Antibody Fv variants against a Thiobacillus Nif11 family protein

The target was a Nif11 family protein from Thiobacillus sp., possibly a single domain of it: MLKAALERDTQNRPFEKSIKQFGEIVMAEPALLAKLEETRDANSFIATYCKLASEKGIHFTPDDMRIVVQEQKQGSNWVIPKAVLNIVRERF

The starting Fv, with each chain numbered sequentially: VH: EVQLLESGGGLVQPGGSLRLSCAASGFTLSDYEMNWVRQAPGKGLEWVSSIKNKNGKTYYADSVKGRFTISRDNSKNTLYLQMNSLRAEDTAVYYCAGSVLSQEAYVWGQGTTVTVSS VL: DIQMTQSPSSLSASVGDRVTITCRSSQRVSDFLNWYQQKPGKAPKLLIFVADTLLSGVPSRFRGSGSETDFTLTISGLQPEDSATYYCQQFRSDSWTFGGGTKVEIK

The predicted pose of the binder on its target:
């Protein structure tokens, strides 16, 4: 009972929708893509991604991003567009 | 718990050599860029060297280029700084630091002291 | 190399004061500038990441601002525990550069 409730809470992660939504905006806007290409490591990418999303009215936290980035590194999530990840591939 | 622990500091004569170690726990060291930063007594912070996560490419401050070598041993999860031809101005506390994904930004060690004196 | 010019080199201020520390780079560093606090005998503590991102557990009286070449750390309502040396650091290039530091003393 508790484990199943925790699994439902973990699986109900609205930030994944927000992160995916912002990823689509990044793919459409060369200025955002250029800014992300300037980042130097995973943590600066995460901070920049969150900041740029907030400027577009889309909200998620660095902790949300760390979960998604770690899962995508392990192949268990694909919320961030592959083209965006290719920008920062050497950083991850 | 994510930690970095420096060791290998000590007293050494000018022209001597010393190897510093930075043991990482709680994360895989080779997944991240790692850096050495030093601080001479009463002075500011000075970056010394870095090694990139994937390609292992190394970078050095001009003040140490040709004398210091950064390396890592992935089987021991340990970063090294081989310091040769030591000079009095290399006297400092040496820190290792890395941008570890499971942390908010940088993880720093507590430092190890190198004293170069005759 | 990217030079970081930090000012002032020291300052003395009273509890409750607003303190401003500036950092200027010789080349564009975008937003890739950090601020550290260091107390004697301790490793540097990161306060501000990527110009203006406040780390967890850092008091909200600390604020980072600026971009490109001009950056500011502001402490609004200085507290006794803020007595420390503060450093800016660029990480735009493969070789890091730190500012010369600003020693903040409480009157």
């Amino acid at each position: 009972m508790l484990k199943a409730a925790l699994e439902r809470d973990t699986q109900n992660r609205p930030f994944e929708k927000s992160i995916k939504q912002f990823g689509e905006i990044v793919m459409a806007e060369p200025a955002l893509l250029a800014k992300l290409e300037e980042t130097r490591d995973a943590n600066s990418f995460i901070a920049t991604y969150c900041k740029l999303a907030s400027e577009k009215g889309i909200h998620f936290t660095p902790d949300d991003m760390r979960i998604v980035v770690q899962e995508q590194k392990q192949g268990s999530n694909w919320v961030i567009p592959k083209a965006v990840l290719n920008i920062v591939r050497e950083r991850f | 718990e994510v930690q970095l622990l420096e060791s290998g500091g000590g007293l050494v004569q000018p022209g001597g050599s010393l190897r510093l170690s930075c043991a990482a726990s709680g994360f895989t060291l080779s997944d991240y860029e790692m850096n050495w930063v030093r601080q001479a007594p009463g002075k500011g912070l000075e970056w010394v060297s870095s090694i990139k996560n994937k390609n292992g490419k190394t970078y050095y401050a001009d003040s140490v280029k040709g004398r210091f070598t950064i390396s890592r041993d992935n089987s021991k999860n340990t970063l090294y700084l081989q310091m040769n031809s030591l000079r009095a101005e290399d006297t400092a506390v040496y820190y290792c630091a890395g941008s570890v994904l499971s942390q908010e930004a940088y993880v720093w060690g507590q430092g190890t002291t190198v004293t170069v004196s005759s | 190399d990217i030079q970081m010019t930090q000012s002032p080199s020291s300052l003395s201020a009273s509890v409750g004061d607003r303190v401003t520390i500036t950092c200027r780079s010789s080349q564009r560093v975008s937003d890739f500038l950090n601020w550290y606090q260091q107390k004697p005998g301790k490793a540097p503590k990161l306060l501000i990441f990527v110009a203006d991102t406040l780390l967890s557990g850092v008091p909200s009286r600390f604020r980072g601002s600026g971009s490109e070449t001009d950056f500011t750390l502001t402490i609004s309502g200085l507290q006794p525990e803020d007595s420390a040396t503060y450093y800016c650091q660029q990480f735009r290039s493969d070789s890091w550069t730190f500012g010369g530091g600003t020693k903040v003393e409480i009157k």

All structures and binding effects here are model predictions, and experiments might show something different.

The first mutant carried L:F32->W in CDR-L1 (L: and H: mark the antibody's light and heavy chains, and target residues have no prefix). The modelled interface was essentially unchanged in quality. The phenylalanine lay against E38 and T39, where a target helix runs into a loop, and the larger indole also reached R40 and S44. That wider coverage brought no clear benefit, so the starting design remained the template, meaning the best design so far and the base for each new mutant.

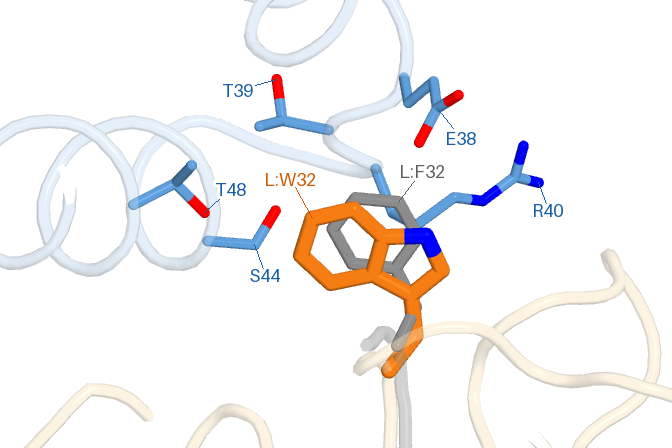
L:F32->W near target E38, T39, R40 and S44, with the old side chain in gray, the new one in orange and target residues in blue. Each close-up shows one of several predicted models, with close polar atoms joined by dashes; only those that persist from model to model count as bonds in the text.

H:K52->T, in CDR-H2, was computed to be strongly unfavorable and was dropped. The lysine sat close to R40, an apparent repulsion, while threonine made no lasting contact. R40 changed partners too: it lost its salt bridge to L:D94 and its hydrogen bond to the L:R92 backbone, pairing instead with H:E33 and the L:S93 backbone. The lysine may have helped maintain a better arrangement around R40, despite the like charges.

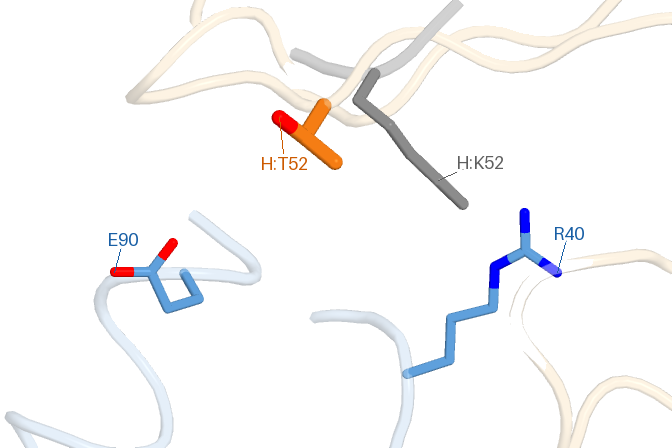
H:K52->T with target R40 and E90.

Next, H:E104->S in CDR-H3 was combined with L:F49->Y in the framework. The pair was expected to reduce affinity, and neither was kept. Either residue at H:104 only grazed N43 and R66. L:F49 rested on the helix face formed by N43, S44 and A47, and tyrosine no longer reached S44. The heavy chain gained contacts with D41 and F92, but L:S30 lost its hydrogen bonds to K35 and E38, and L:D31 its salt bridge to K35. The cost could not be assigned to either change alone.

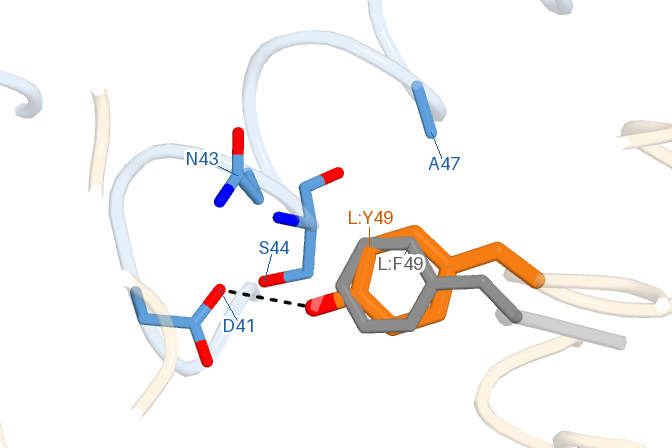
L:F49->Y with target D41, N43, S44 and A47.

With L:F32->T, the modelled interface deteriorated sharply, and the template stayed as it was. The complex could not be placed reliably, so there were no new contacts to interpret. A short, beta-branched side chain may have been unable to replace the ring's contact with E38 and T39, or may have disturbed the CDR-L1 loop.

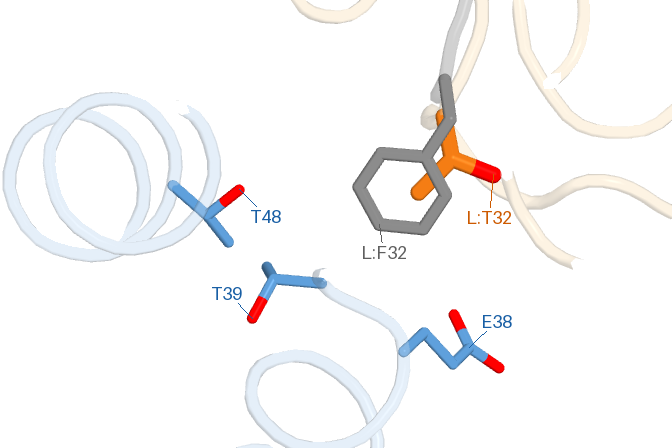
L:F32->T with target E38, T39 and T48.

H:L101->Y, in CDR-H3, was computed to be unfavorable and was not retained. Leucine leaned against Q70, whereas tyrosine settled against A42 and N43. Nearby, H:S99 lost its hydrogen bonds to D41 and N43, and H:E33 came close to the similarly charged D41. The bulky ring probably fitted only at the expense of the neighboring polar contacts.

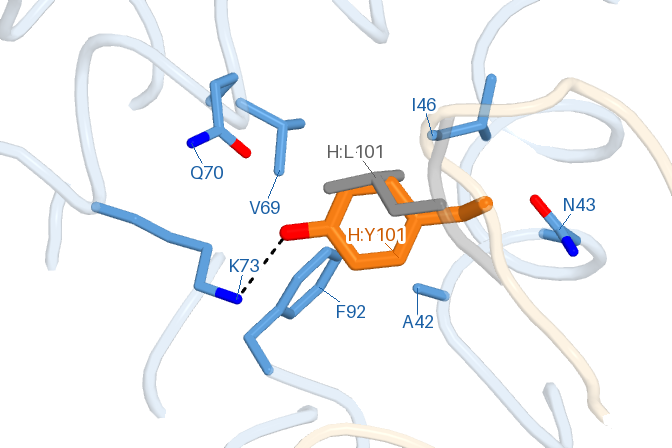
H:L101->Y with target residues including A42, N43 and Q70.

Neutralizing a CDR-L1 charge through L:D31->N was expected to leave affinity about the same, so the template did not change. Aspartate formed salt bridges with K35 and K51, while asparagine merely brushed K51, and L:S30 also lost its hydrogen bond to K35. These ion pairs evidently added little, perhaps because exposed lysines are nearly as well satisfied by water.

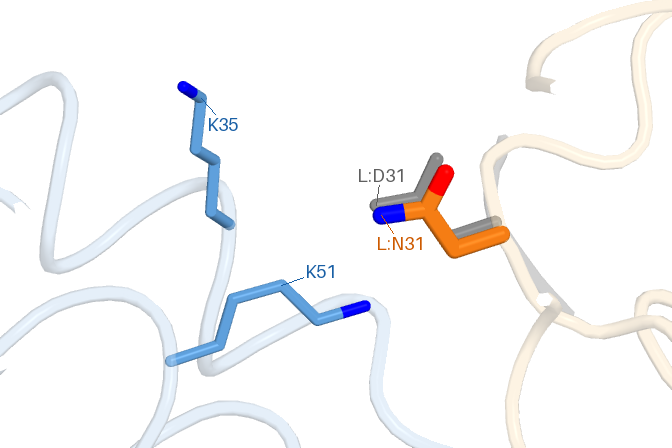
L:D31->N with target K35 and K51.

The following mutant joined L:F32->N with L:T53->F in CDR-L2. The modelled interface improved, and this became the template. Asparagine exchanged the ring's packing for a hydrogen bond to the E38 backbone. At L:53, threonine had hardly reached A47, but phenylalanine covered both A47 and P62, nonpolar residues well suited to an aromatic ring. L:S30 and L:R92 also closed in on E38 and the L:S93 backbone bonded to R40, while L:V50 drew away from A47. Either change, or both, could have supplied the gain.

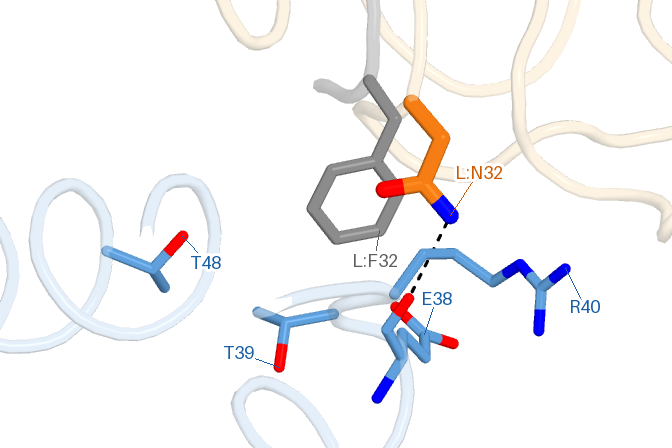
L:F32->N with target E38, T39, R40 and T48.

On that template, L:L55->Q in CDR-L2 was expected to enhance affinity and was carried forward. Neither leucine nor glutamine held a contact with the target, so the effect was presumably indirect. H:Y106 gained a hydrogen bond to D41, H:A105 moved against N43, and H:N53 bonded to the F92 backbone. In exchange, backbone hydrogen bonds from H:L101 to R66 and from H:Q103 to N43 disappeared, as did the packing of L:S30 against E38. CDR-H3 may have been reseated, though these contacts did not clearly explain the gain.

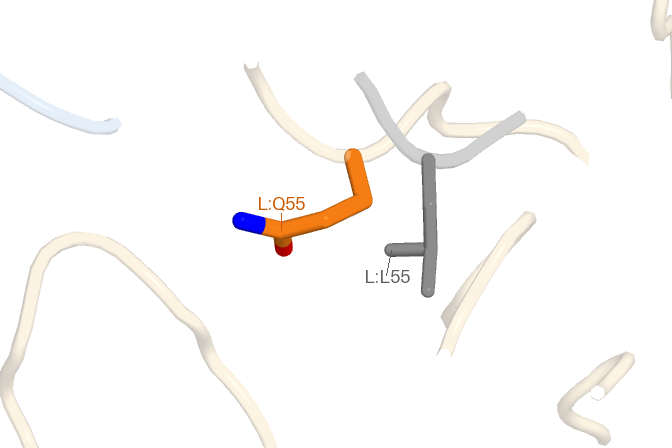
L:L55->Q, with no target residue near enough to be drawn.

L:D52->N, also in CDR-L2, was computed to be roughly neutral and was not adopted. The salt bridge to K51 vanished with nothing in its place, while H:Y106 settled against N43 and L:S30 against E38. As at L:31, an individual charge pair with K51 appeared dispensable.

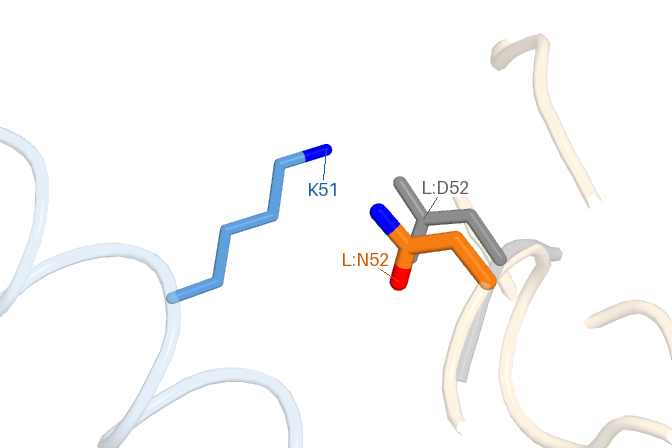
L:D52->N with target K51.

H:S99->E, in CDR-H3, was expected to reduce affinity substantially and was discarded. The small serine fitted against D41 and hydrogen bonded to both D41 and N43. Glutamate bonded to N43 and to the backbone of A42 and N43, but it brought a negative charge next to D41. Farther away, L:F53 lost contact with C50 and P62, and the L:V50 backbone lost its hydrogen bond to K51. Repulsion and extra length probably shifted the whole fit.

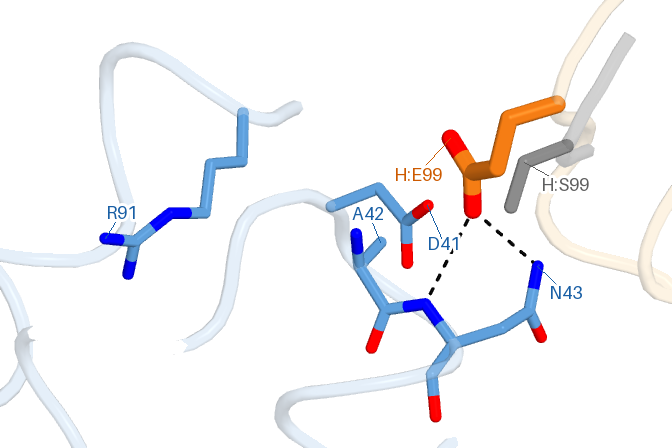
H:S99->E with target D41, A42, N43 and R91.

The modelled interface deteriorated with L:V50->Q in CDR-L2, so valine stayed. It had lain against S44 and A47, with its backbone bonded to K51. Glutamine hydrogen bonded to S44 and T48 but left A47. Although L:F49 gained contact with N43 and S44, both H:S99 packing and the H:Y106 hydrogen bond were lost at D41, along with the salt bridge from L:D31 to K51. A compact nonpolar residue seemed to seat this helix better than a long polar one.

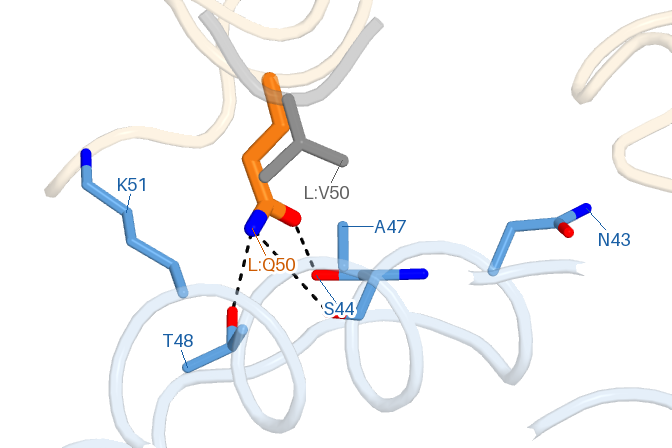
L:V50->Q with target residues including S44, A47, T48 and K51.

H:S99->N was computed to be unfavorable, and serine was retained. Asparagine preserved the hydrogen bonds to D41 and N43 and added packing against N43, yet L:V50 lost its backbone bond to K51 and L:R92 its contact with E38. Since a neutral replacement also cost something, size probably mattered here, with charge a likely reason why glutamate fared worse still.

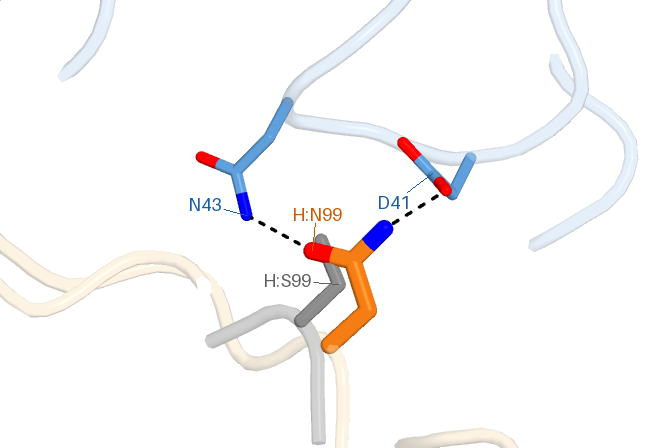
H:S99->N with target D41 and N43.

For H:Y106->D in CDR-H3, the computed effect was highly unfavorable, and the change was rejected. Tyrosine had hydrogen bonded to D41, while the mutant gave no trustworthy binding geometry. Removing the ring and its hydroxyl while introducing an acid near D41 was a plausible cause, although a disturbed loop was also possible.

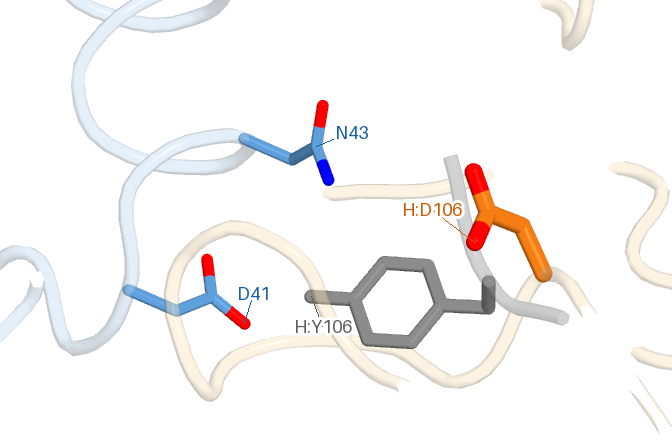
H:Y106->D, overlaid on the template's pose, with target D41 and N43.

L:N32->W was expected to enhance affinity, and it became the new template. Tryptophan preserved the hydrogen bond to the E38 backbone and spread across E38, T39, R40 and S44. H:D31 gained a salt bridge to K73, H:L101 reached F92 and L:F49 reached P62. Meanwhile L:R28 and L:S30 lost their polar contacts with E38, and L:V50 its backbone bond to K51. The indole apparently combined hydrogen bonding with broad packing. It had been neutral in the first mutant, but there it replaced phenylalanine, lacked that hydrogen bond and had neither L:F53 nor L:Q55 alongside it.

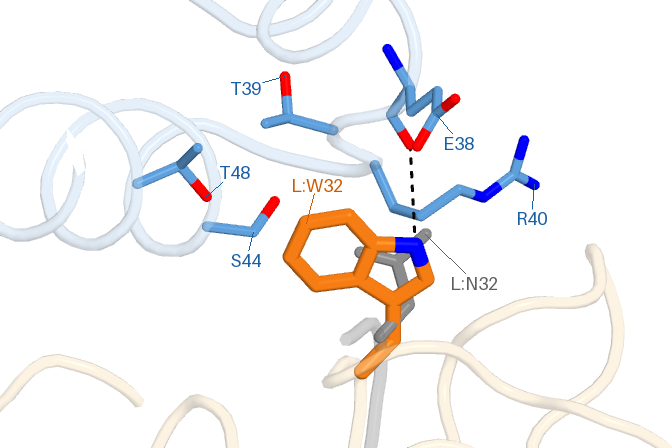
L:N32->W with target E38, T39, R40, S44 and T48.

When H:L101->Y and L:V50->Q were made together, the modelled interface deteriorated markedly, and the template was kept. Tyrosine retained A42 and F92 but traded Q70 for I46 and V69, and its backbone bond moved from Q70 to R66. Glutamine still touched S44 and A47, adding a hydrogen bond to T48 and a backbone bond to K51, and L:F49 gained S44 and A47. However, H:S99 packing and the H:Y106 hydrogen bond were lost at D41, and the H:V100 backbone let go of N43. Each change had been unfavorable alone on an earlier template, and again new local contacts seemed to come at the expense of D41 and N43.

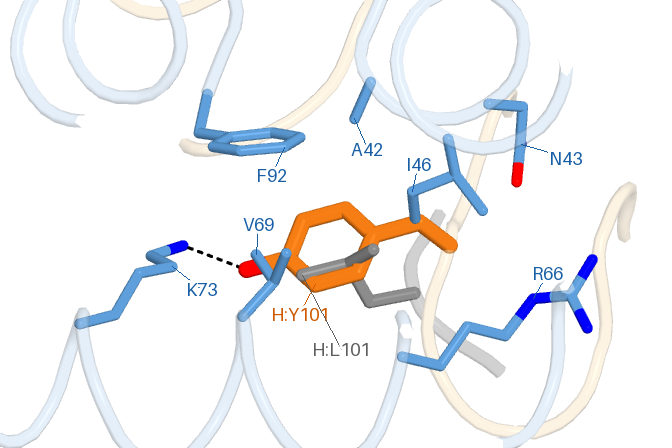
H:L101->Y with target residues including A42, I46, R66, V69 and F92.

The best design overall carried L:F32->W, L:T53->F and L:L55->Q, and was computed to be far more favorable than the start, with a confidently predicted interface: VH: EVQLLESGGGLVQPGGSLRLSCAASGFTLSDYEMNWVRQAPGKGLEWVSSIKNKNGKTYYADSVKGRFTISRDNSKNTLYLQMNSLRAEDTAVYYCAGSVLSQEAYVWGQGTTVTVSS VL: DIQMTQSPSSLSASVGDRVTITCRSSQRVSDWLNWYQQKPGKAPKLLIFVADFLQSGVPSRFRGSGSETDFTLTISGLQPEDSATYYCQQFRSDSWTFGGGTKVEIK

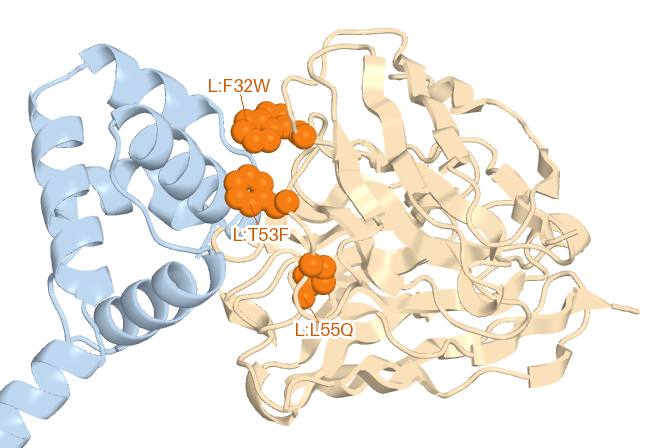
The final complex, with the target in pale blue, the binder in pale orange and side chains that differ from the start as orange spheres.

Taken together, the predictions favored a close hold on the target stretch from E38 to S44. Around D41 and N43, that meant a small hydroxyl at H:99, tyrosine at H:106, backbone hydrogen bonds from H:V100 and H:A105, and leucine rather than tyrosine next door at H:101. Beside E38, they favored tryptophan over asparagine at L:32, offering both packing and a hydrogen bond. R40 was held by L:F91, the L:R92 backbone and the acidic L:D94, with H:K52 best left in place.

The surface from A47 to P62 appeared to suit nonpolar side chains: a compact valine at L:50 and phenylalanine at L:53, although the latter was never tested alone. Glutamine was preferred to leucine at L:55 without touching the target, whereas individual salt bridges to K35 and K51 mattered little. The predictions argued against acids near D41, threonine at L:32 or H:52, and larger side chains that gained contacts of their own while loosening the hold on D41 and N43.